# Fitting a minibinder to a PqqD family protein

How can a small protein satisfy both the backbone hydrogen bonds of an exposed β-strand and the greasy side chains around it? That is the problem posed by this site on a PqqD family protein from unclassified Bacteroidota, which mixes strand edge, nonpolar surface and scattered charges.

Target sequence: MKSDYLNNDVIQRNPKLLSSQIDGETIMMNMHDGNYYGLNEIASRIWEVIEKPVEFNQLVETLLSEFDVEQETCTKDVSLFLKQLEQKKLIIVTNQNG

Starting binder, 94 residues: SFIIQYNSDEEFLELMKRLYKLMQYLKENPGNPDIEEALKEYEELKKMAKEYIERMRKKIKKGGLSKFEERALRIRIKMLEKILEEIEELIKEQ

Folding the sequences together gives this model.
């Protein structure tokens, strides 16, 4: 079971997605399976930050600078969100160790 | 809590796939002399999309949907409207 992201893991959007802002909600559609998804406000900000590939630690640091949240809580919540995105094939994670 | 998955249907998926493919074609082939065939495809898709949108609007107006179900249909409508608008802009640039 994958438990954690490494600090230098590179997080990037799946380039084969259609995404749009609809009534203040980020909506994404994976054309392969036809499912479409909405993101809440914090998740939408994460989605914006990964418009270009970013390392996991850089993503967490960016969010810590923008939100009043403890580092451990932020890391945990970001990890949970990224696992959901990865499960739905909305992002690609590149491990740089090894 | 972070991600809400909305239900789709086969007709919506097919429309979006064909419109997206057409949009990518127009972006990658500006000024292509074969644009007339792409425009014919677009007119067919536009008609189908507008008919689909009208059916979804009627379902919303009829009532009986949960707020979540209504939101899903409104998202489908806006996604189709937005991709049609984007294709219209690409066509104008030709």
């Amino acid at each position: 079971m994958k438990s954690d992201y490494l600090n230098n893991d590179v997080i990037q959007r799946n380039p084969k997605l259609l995404s749009s802002q609809i009534d203040g909600e980020t909506i994404m559609m994976n054309m392969h399976d036809g499912n479409y998804y909405g993101l809440n406000e914090i998740a939408s900000r994460i989605w914006e930050v990964i418009e270009k590939p970013v390392e996991f630690n850089q993503l967490v640091e960016t969010l810590l600078s923008e939100f009043d949240v403890e580092q451990e809580t932020c890391t945990k919540d970001v990890s949970l969100f990224l696992k959901q995105l990865e499960q739905k094939k909305l992002i690609i994670v590149t491990n740089q160790n090894g | 809590s972070f991600i809400i998955q909305y239900n789709s249907d086969e007709e919506f998926l097919e429309l979006m796939k064909r419109l997206y493919k057409l949009m990518q074609y127009l972006k990658e082939n500006p000024g292509n002399p074969d644009i007339e065939e792409a425009l014919k495809e677009y007119e067919e898709l536009k008609k189908m999309a507008k008919e689909y949108i009208e059916r979804m609007r009627k379902k919303i107006k009829k009532g009986g949907l949960s707020k979540f179900e209504e939101r899903a249909l409104r998202i489908r409508i806006k996604m189709l409207e937005k991709i049609l608008e984007e294709i219209e802009e690409l066509i104008k640039e030709q």

The binder's strand pairs with the target's from Tyr36 to Gly38, while its first and third helices cover the neighbouring surface around target Ile27 and Met29. Each trial mutates the reference, meaning the leading design at that point, and is compared with it. All structures and binding changes here come from a prediction model, not from measurement.

## Trial 1: Y6L and M79V

With Y6L and M79V, predicted affinity falls sharply. In the starting design, binder Tyr6 pairs with the backbone of target Tyr36, lies against Tyr36 and Tyr37, and hydrogen-bonds to Glu25. Binder Met79 reaches target Ile27, Met29 and Tyr36. Leucine has no hydroxyl and valine has less reach, so either could contribute, but the variant has no reliable modelled placement to inspect.

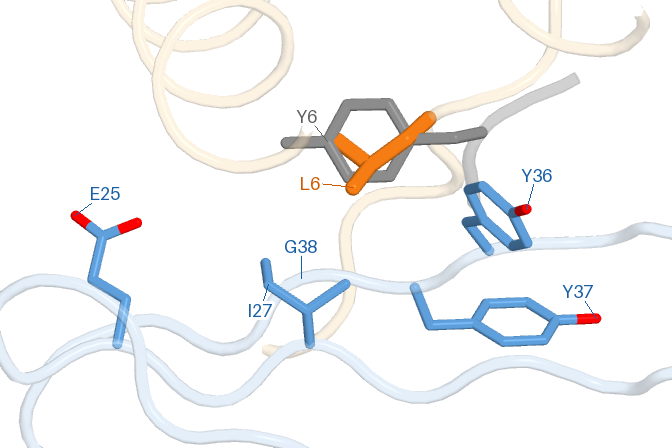
Y6L near target Glu25, Tyr36 and Tyr37, with the old side chain gray, the new one orange and target residues blue. Throughout, dashed lines are the polar contacts of just the one model drawn; only those that persist from model to model count as bonds in the text.

## Trial 2: N7R and R71K

N7R and R71K leave predicted affinity about level, so the reference stays. Binder position 7 loses a backbone hydrogen bond to target Tyr36, and its arginine only grazes the surface. Binder Lys71 keeps the salt bridge to target Glu25 but gives up arginine's bridge to Asp23 and hydrogen bond to the Ile22 backbone. Those links appear dispensable, perhaps because water competes well for exposed polar groups.

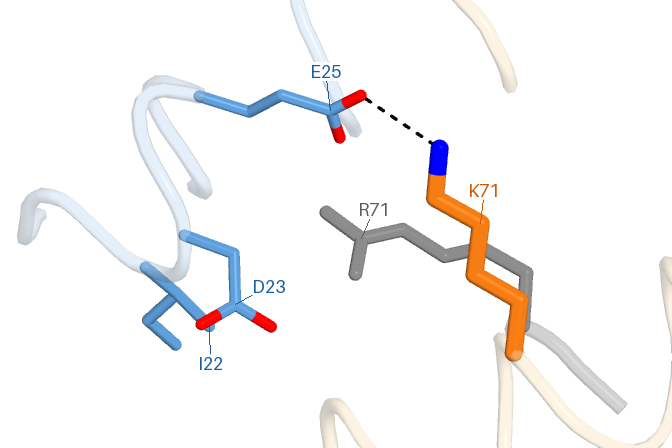
R71K beside target Ile22, Asp23 and Glu25.

## Trial 3: I3E and K78R

Predicted affinity falls with I3E and K78R. Binder Ile3, on the strand, sits among target Tyr37, Phe81, Gln84, Leu85 and Lys88. Glutamate keeps the Tyr37 contact and forms a salt bridge with Lys88, but leaves the rest. Binder Arg78 meets target Ile22 and Asp23 just as lysine does. The likelier cost is therefore at position 3, where an ion pair may not repay the lost nonpolar packing.

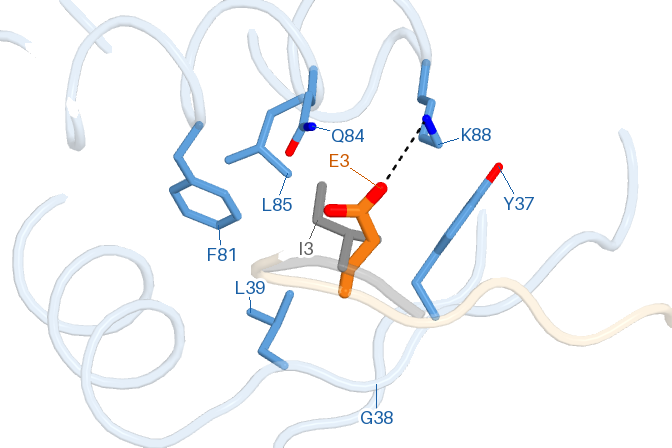
I3E among target Tyr37, Phe81, Leu85 and Lys88.

## Trial 4: F2N, I4V and K17Q

Combining F2N, I4V and K17Q makes predicted affinity rise, and this variant becomes the reference. In the binder's opening loop, Phe2 touches target Ala43, Asp77 and Phe81. Asn2 retains only Phe81 of these, but adds a side-chain hydrogen bond to target Asn40 alongside the existing backbone one. Binder Val4 preserves the backbone pairing with target Gly38. In the first helix, binder Gln17 hydrogen-bonds to the backbone of target Met31, which lysine only brushes.

Binder Ile3 also picks up target Leu39, while binder Ser8 and Arg71 loosen their contacts. The new amide hydrogen bonds are a plausible source of the gain, though no mutation is isolated.

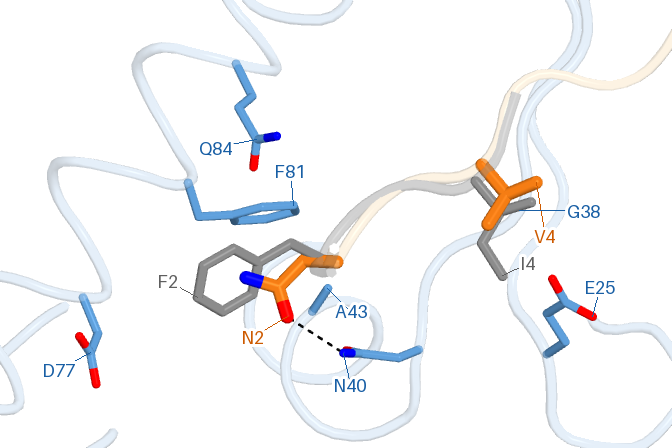
F2N and I4V near target Gly38, Asn40 and Phe81.

## Trial 5: I3D and Q17F

I3D with Q17F brings a steep fall in predicted affinity, and the binder can no longer be placed with confidence. Aspartate puts a short, charged side chain where binder Ile3 meets target Tyr37, Leu39 and Lys88. Phenylalanine cannot make binder Gln17's hydrogen bond to target Met31. Both are plausible costs, and the first echoes the result with glutamate.

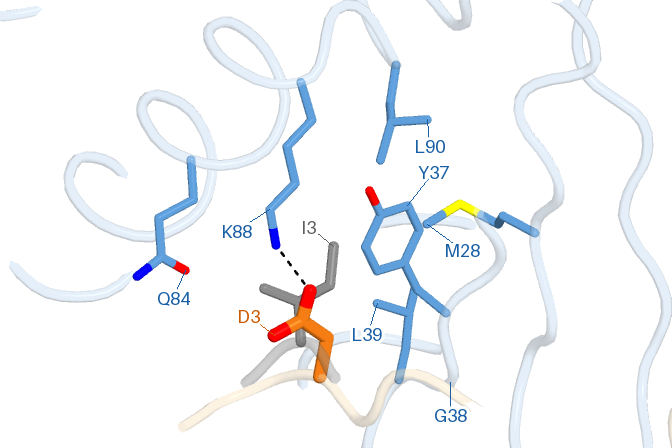
I3D at the site bordered by target Tyr37, Leu39 and Lys88.

## Trial 6: V4G and L13Y

Under V4G and L13Y, predicted affinity falls. Binder Gly4 still pairs with target Gly38, but glycine's flexibility generally destabilizes a strand. In the first helix, binder Leu13 rests against target Gly34. Tyrosine extends that contact to Met29 and Asp33, while binder Gln17 loses its bond to target Met31. A looser strand or a nudged helix could outweigh the wider contact.

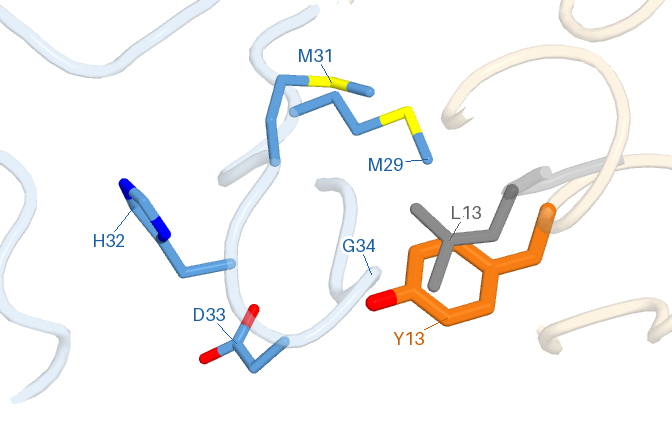
L13Y beside target Met29, Asp33 and Gly34.

## Trial 7: I3M and I75L

Predicted affinity rises with I3M and I75L, and both are carried into the new reference. Binder Met3 keeps target Tyr37 and Leu39, leaves Lys88, and reaches Leu85 and Leu90. A long, flexible, nonpolar chain seems well suited to this hydrophobic recess. In the third helix, binder Leu75 covers target Ile27 and Tyr36 as isoleucine does.

Elsewhere, binder Gln5 gains a hydrogen bond to target Lys88, binder Ser8 a backbone bond to target Gly34, and binder Lys78 a salt bridge to target Glu25. Binder Tyr6 loses touch with target Tyr37. The contacts point toward Met3, without separating the mutations.

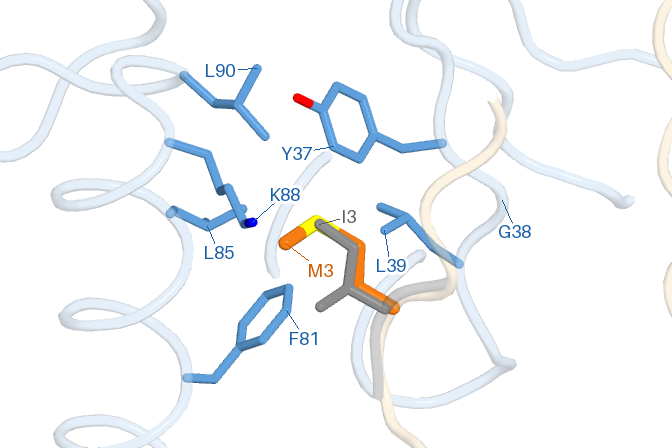
I3M among target Tyr37, Leu39, Leu85 and Leu90.

## Trial 8: Q5R, A72F and L75F

Q5R, A72F and L75F together make predicted affinity fall a long way. Binder Arg5 stays against target Asn35 and Tyr37 but loses glutamine's hydrogen bond to Lys88, a residue of like charge. Binder Phe72 trades alanine's backbone hydrogen bond to target Tyr36 for packing against Ile27 and Tyr36. Binder Phe75 spreads onto target Leu18, Ser19, Ser20 and Met29.

Meanwhile, binder Tyr6, Met16 and Tyr20 lose their packing against target Tyr36, Met29 and Leu18, respectively. The added rings may wedge the binder out of its former seat.

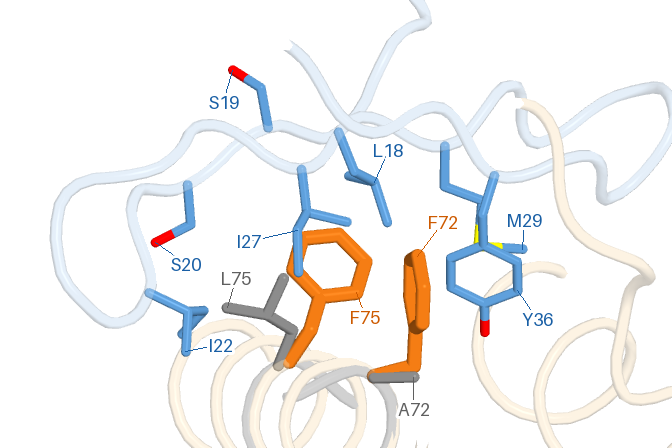
L75F and A72F near target Leu18, Ile27, Met29 and Tyr36, with the old binder laid onto the new pose.

## Trial 9: S8A and E69D

After S8A and E69D, predicted affinity is essentially unchanged, and neither is kept. In the loop after the binder's strand, Ala8 loses serine's side-chain hydrogen bond to target Gly34, keeps the backbone bond, and touches target Tyr36. The hydroxyl thus seems optional. Binder position 69 has no persistent target contact with either acid.

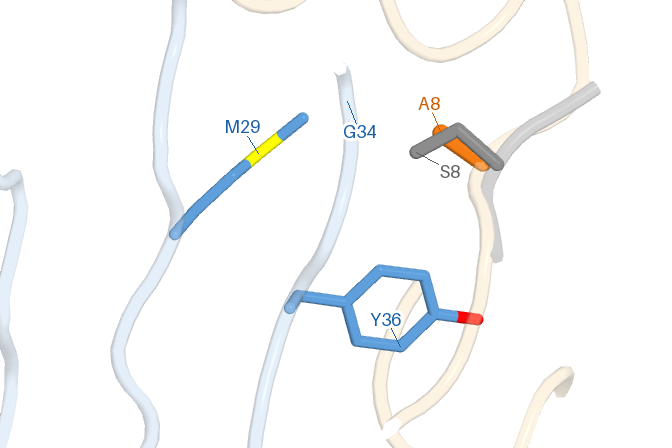
S8A beside target Gly34 and Tyr36.

## Trial 10: L13M, A72K and M79V

A large fall in predicted affinity follows L13M, A72K and M79V. Binder Met13 still meets target Gly34, and binder Lys72 keeps the backbone bond to target Tyr36. Binder Val79, however, loses methionine's packing against target Ile27, Met29 and Tyr36, and only skims the surface. Binder Ser8 and Gln17 also lose hydrogen bonds. Valine is short and poorly suited to helices, making it a reasonable suspect here and in trial 1.

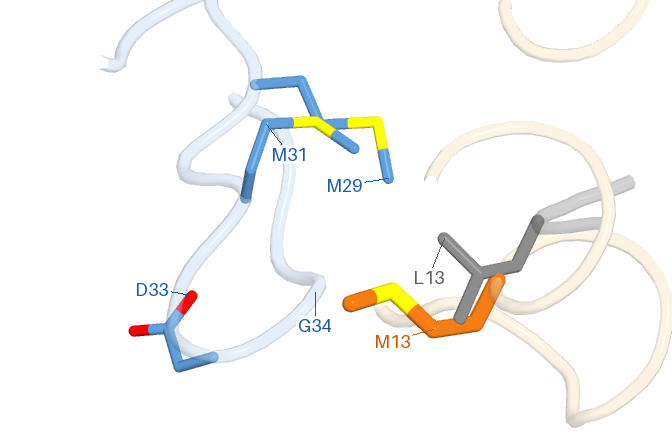
L13M near target Met29, Met31 and Gly34.

## Trial 11: V4I and L13R

Predicted affinity falls when V4I is paired with L13R. Binder Ile4 keeps the bond to target Gly38, and binder Arg13 touches target Gly34 as leucine does, with no salt bridge to offset its charge. Binder Ser8 loses its hydrogen bonds to target Gly34, and binder Gln5 leaves target Asn35, although binder Tyr6 and Asn7 regain earlier contacts. This mixed rearrangement does not identify a cause.

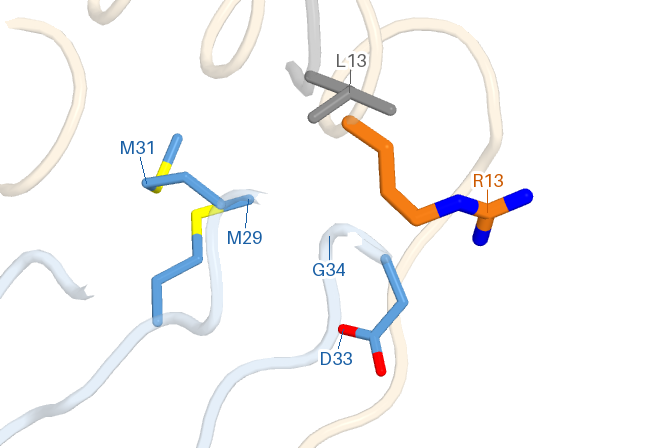
L13R near target Asp33 and Gly34.

## Trial 12: N7T and L75I

N7T and L75I make no appreciable difference to predicted affinity, and the reference stands. Binder Thr7, like asparagine, only grazes target Gly34 through Tyr36. Binder Ile75 covers target Ile27 and Tyr36 as leucine does, though binder Lys78 loses its bridge to target Glu25. Since undoing I75L costs little here, I3M probably supplies most of the gain in trial 7.

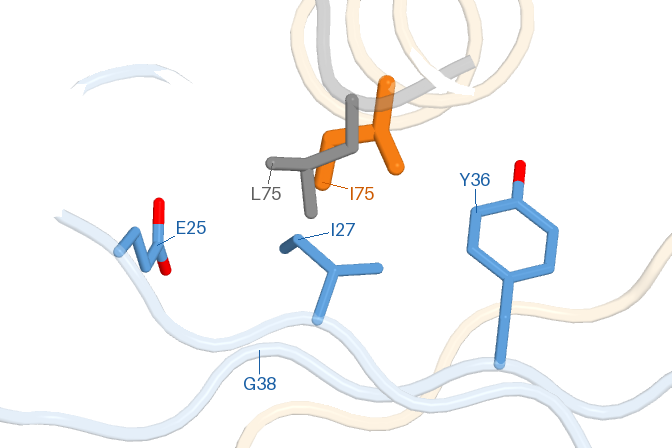
L75I against target Ile27 and Tyr36.

## Trial 13: N7Q and L75M

Predicted affinity holds steady with N7Q and L75M, so neither is adopted. Binder Gln7 remains peripheral. Binder Met75 keeps the packing against target Ile27 and Tyr36, and binder Lys78 now touches target Ile27 too. Position 75 seems to accept medium-sized nonpolar chains regardless of branching.

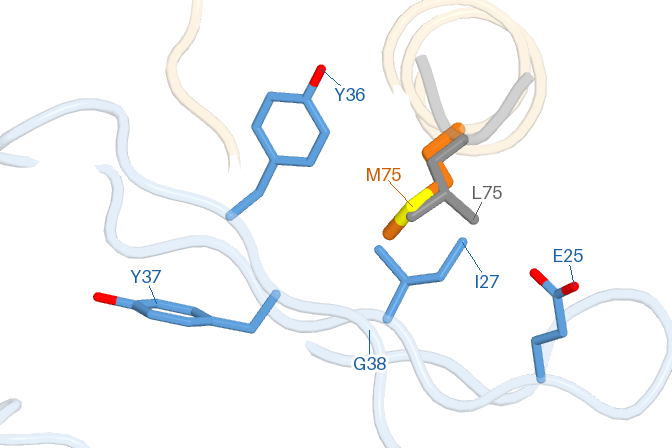
L75M against target Ile27 and Tyr36.

## Trial 14: L75Q and M79F

With L75Q and M79F, predicted affinity falls heavily. Binder Gln75 adds a hydrogen bond to target Glu25, but places a polar amide against Ile27 and Tyr36. Binder Phe79 keeps methionine's partners and adds target Leu18 and Met28. Farther away, binder Met3 withdraws from target Leu85 and Leu90, and binder Ser8 loses its backbone bond to target Gly34. Local gains may come at the price of a poorer overall fit.

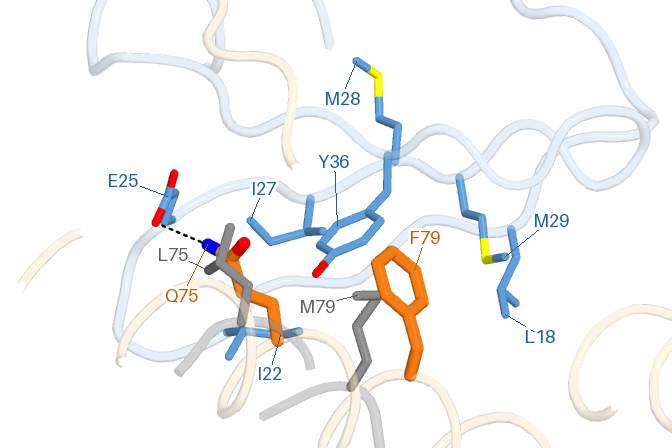
M79F and L75Q near target Leu18, Glu25, Ile27, Met29 and Tyr36.

## Trial 15: N7Y and R76K

N7Y and R76K produce a severe fall in predicted affinity, leaving no dependable model of the complex. In the reference, binder Arg76 both lies against target Tyr36 and hydrogen-bonds to it, a role that lysine, lacking the flat guanidinium group, may fill poorly. Binder Asn7 makes little contact, and its tolerance of arginine, threonine and glutamine casts suspicion on R76K. A problem with the tyrosine ring remains possible.

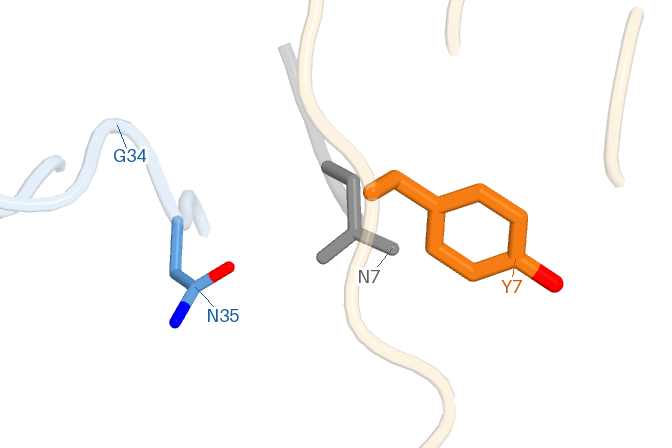
N7Y near target Gly34 and Asn35, with the variant laid onto the reference's pose.

## Trial 16: S8D and M79L

Predicted affinity falls markedly with S8D and M79L. Binder Asp8 still touches target Gly34 but loses both the side-chain and backbone hydrogen bonds, whereas alanine keeps the backbone one. Binder Leu79 has the same partners as methionine, target Ile27, Met29 and Tyr36, so its contacts do not explain the fall. A charge beside the target's backbone, or leucine's branched shape, could be responsible.

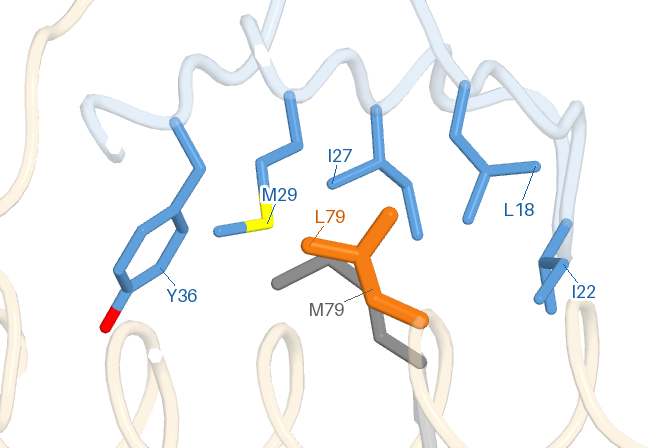
M79L among target Ile27, Met29 and Tyr36.

## The resulting design

The best design is the reference from trial 7, carrying F2N, I3M, I4V, K17Q and I75L. Its predicted affinity is far above that of the start, and its interface is modelled with confidence.

Final sequence: SNMVQYNSDEEFLELMQRLYKLMQYLKENPGNPDIEEALKEYEELKKMAKEYIERMRKKIKKGGLSKFEERALRLRIKMLEKILEEIEELIKEQ

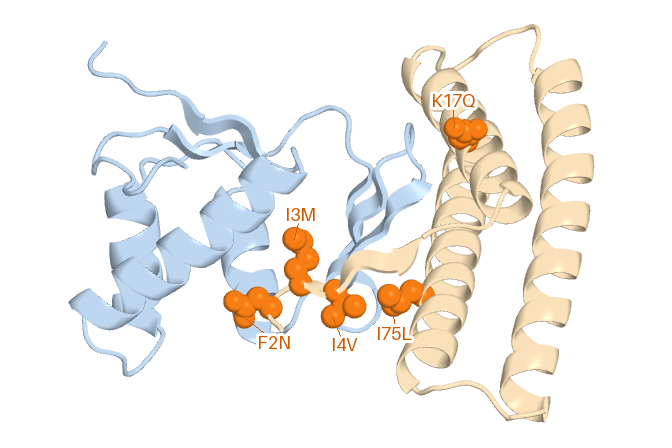
The final complex, with the target pale blue, the binder pale orange and side chains that differ from the start as orange spheres.

## What this target wants from a binder

The predictions favor an extended run of backbone hydrogen bonds, from binder positions 2, 4, 6 and 8 to target Asn40, Gly38, Tyr36 and Gly34. Along it, they favor a long nonpolar side chain at binder position 3, with methionine reaching target Leu85 and Leu90, and a small uncharged one at position 8. Binder Asn2 and Gln17 offer amides to target Asn40 and Met31, though their benefit is seen only in combination.

Over target Ile27, Met29 and Tyr36, the favored binder has leucine, isoleucine or methionine at 75 and methionine at 79, supported by Tyr6, Ala72 and Arg76. Every variant replacing binder Met79 or Leu13 loses predicted affinity, always alongside other mutations. Binder positions 7, 69 and 71 allow some variation.

With the same caveat about combined mutations, the predictions argue against acids at binder positions 3 and 8, glycine at 4, a polar amide at 75, and aromatic rings at 72, 75 or 79. They favor side chains that fit while preserving the strand pairing over those that simply touch more of the target.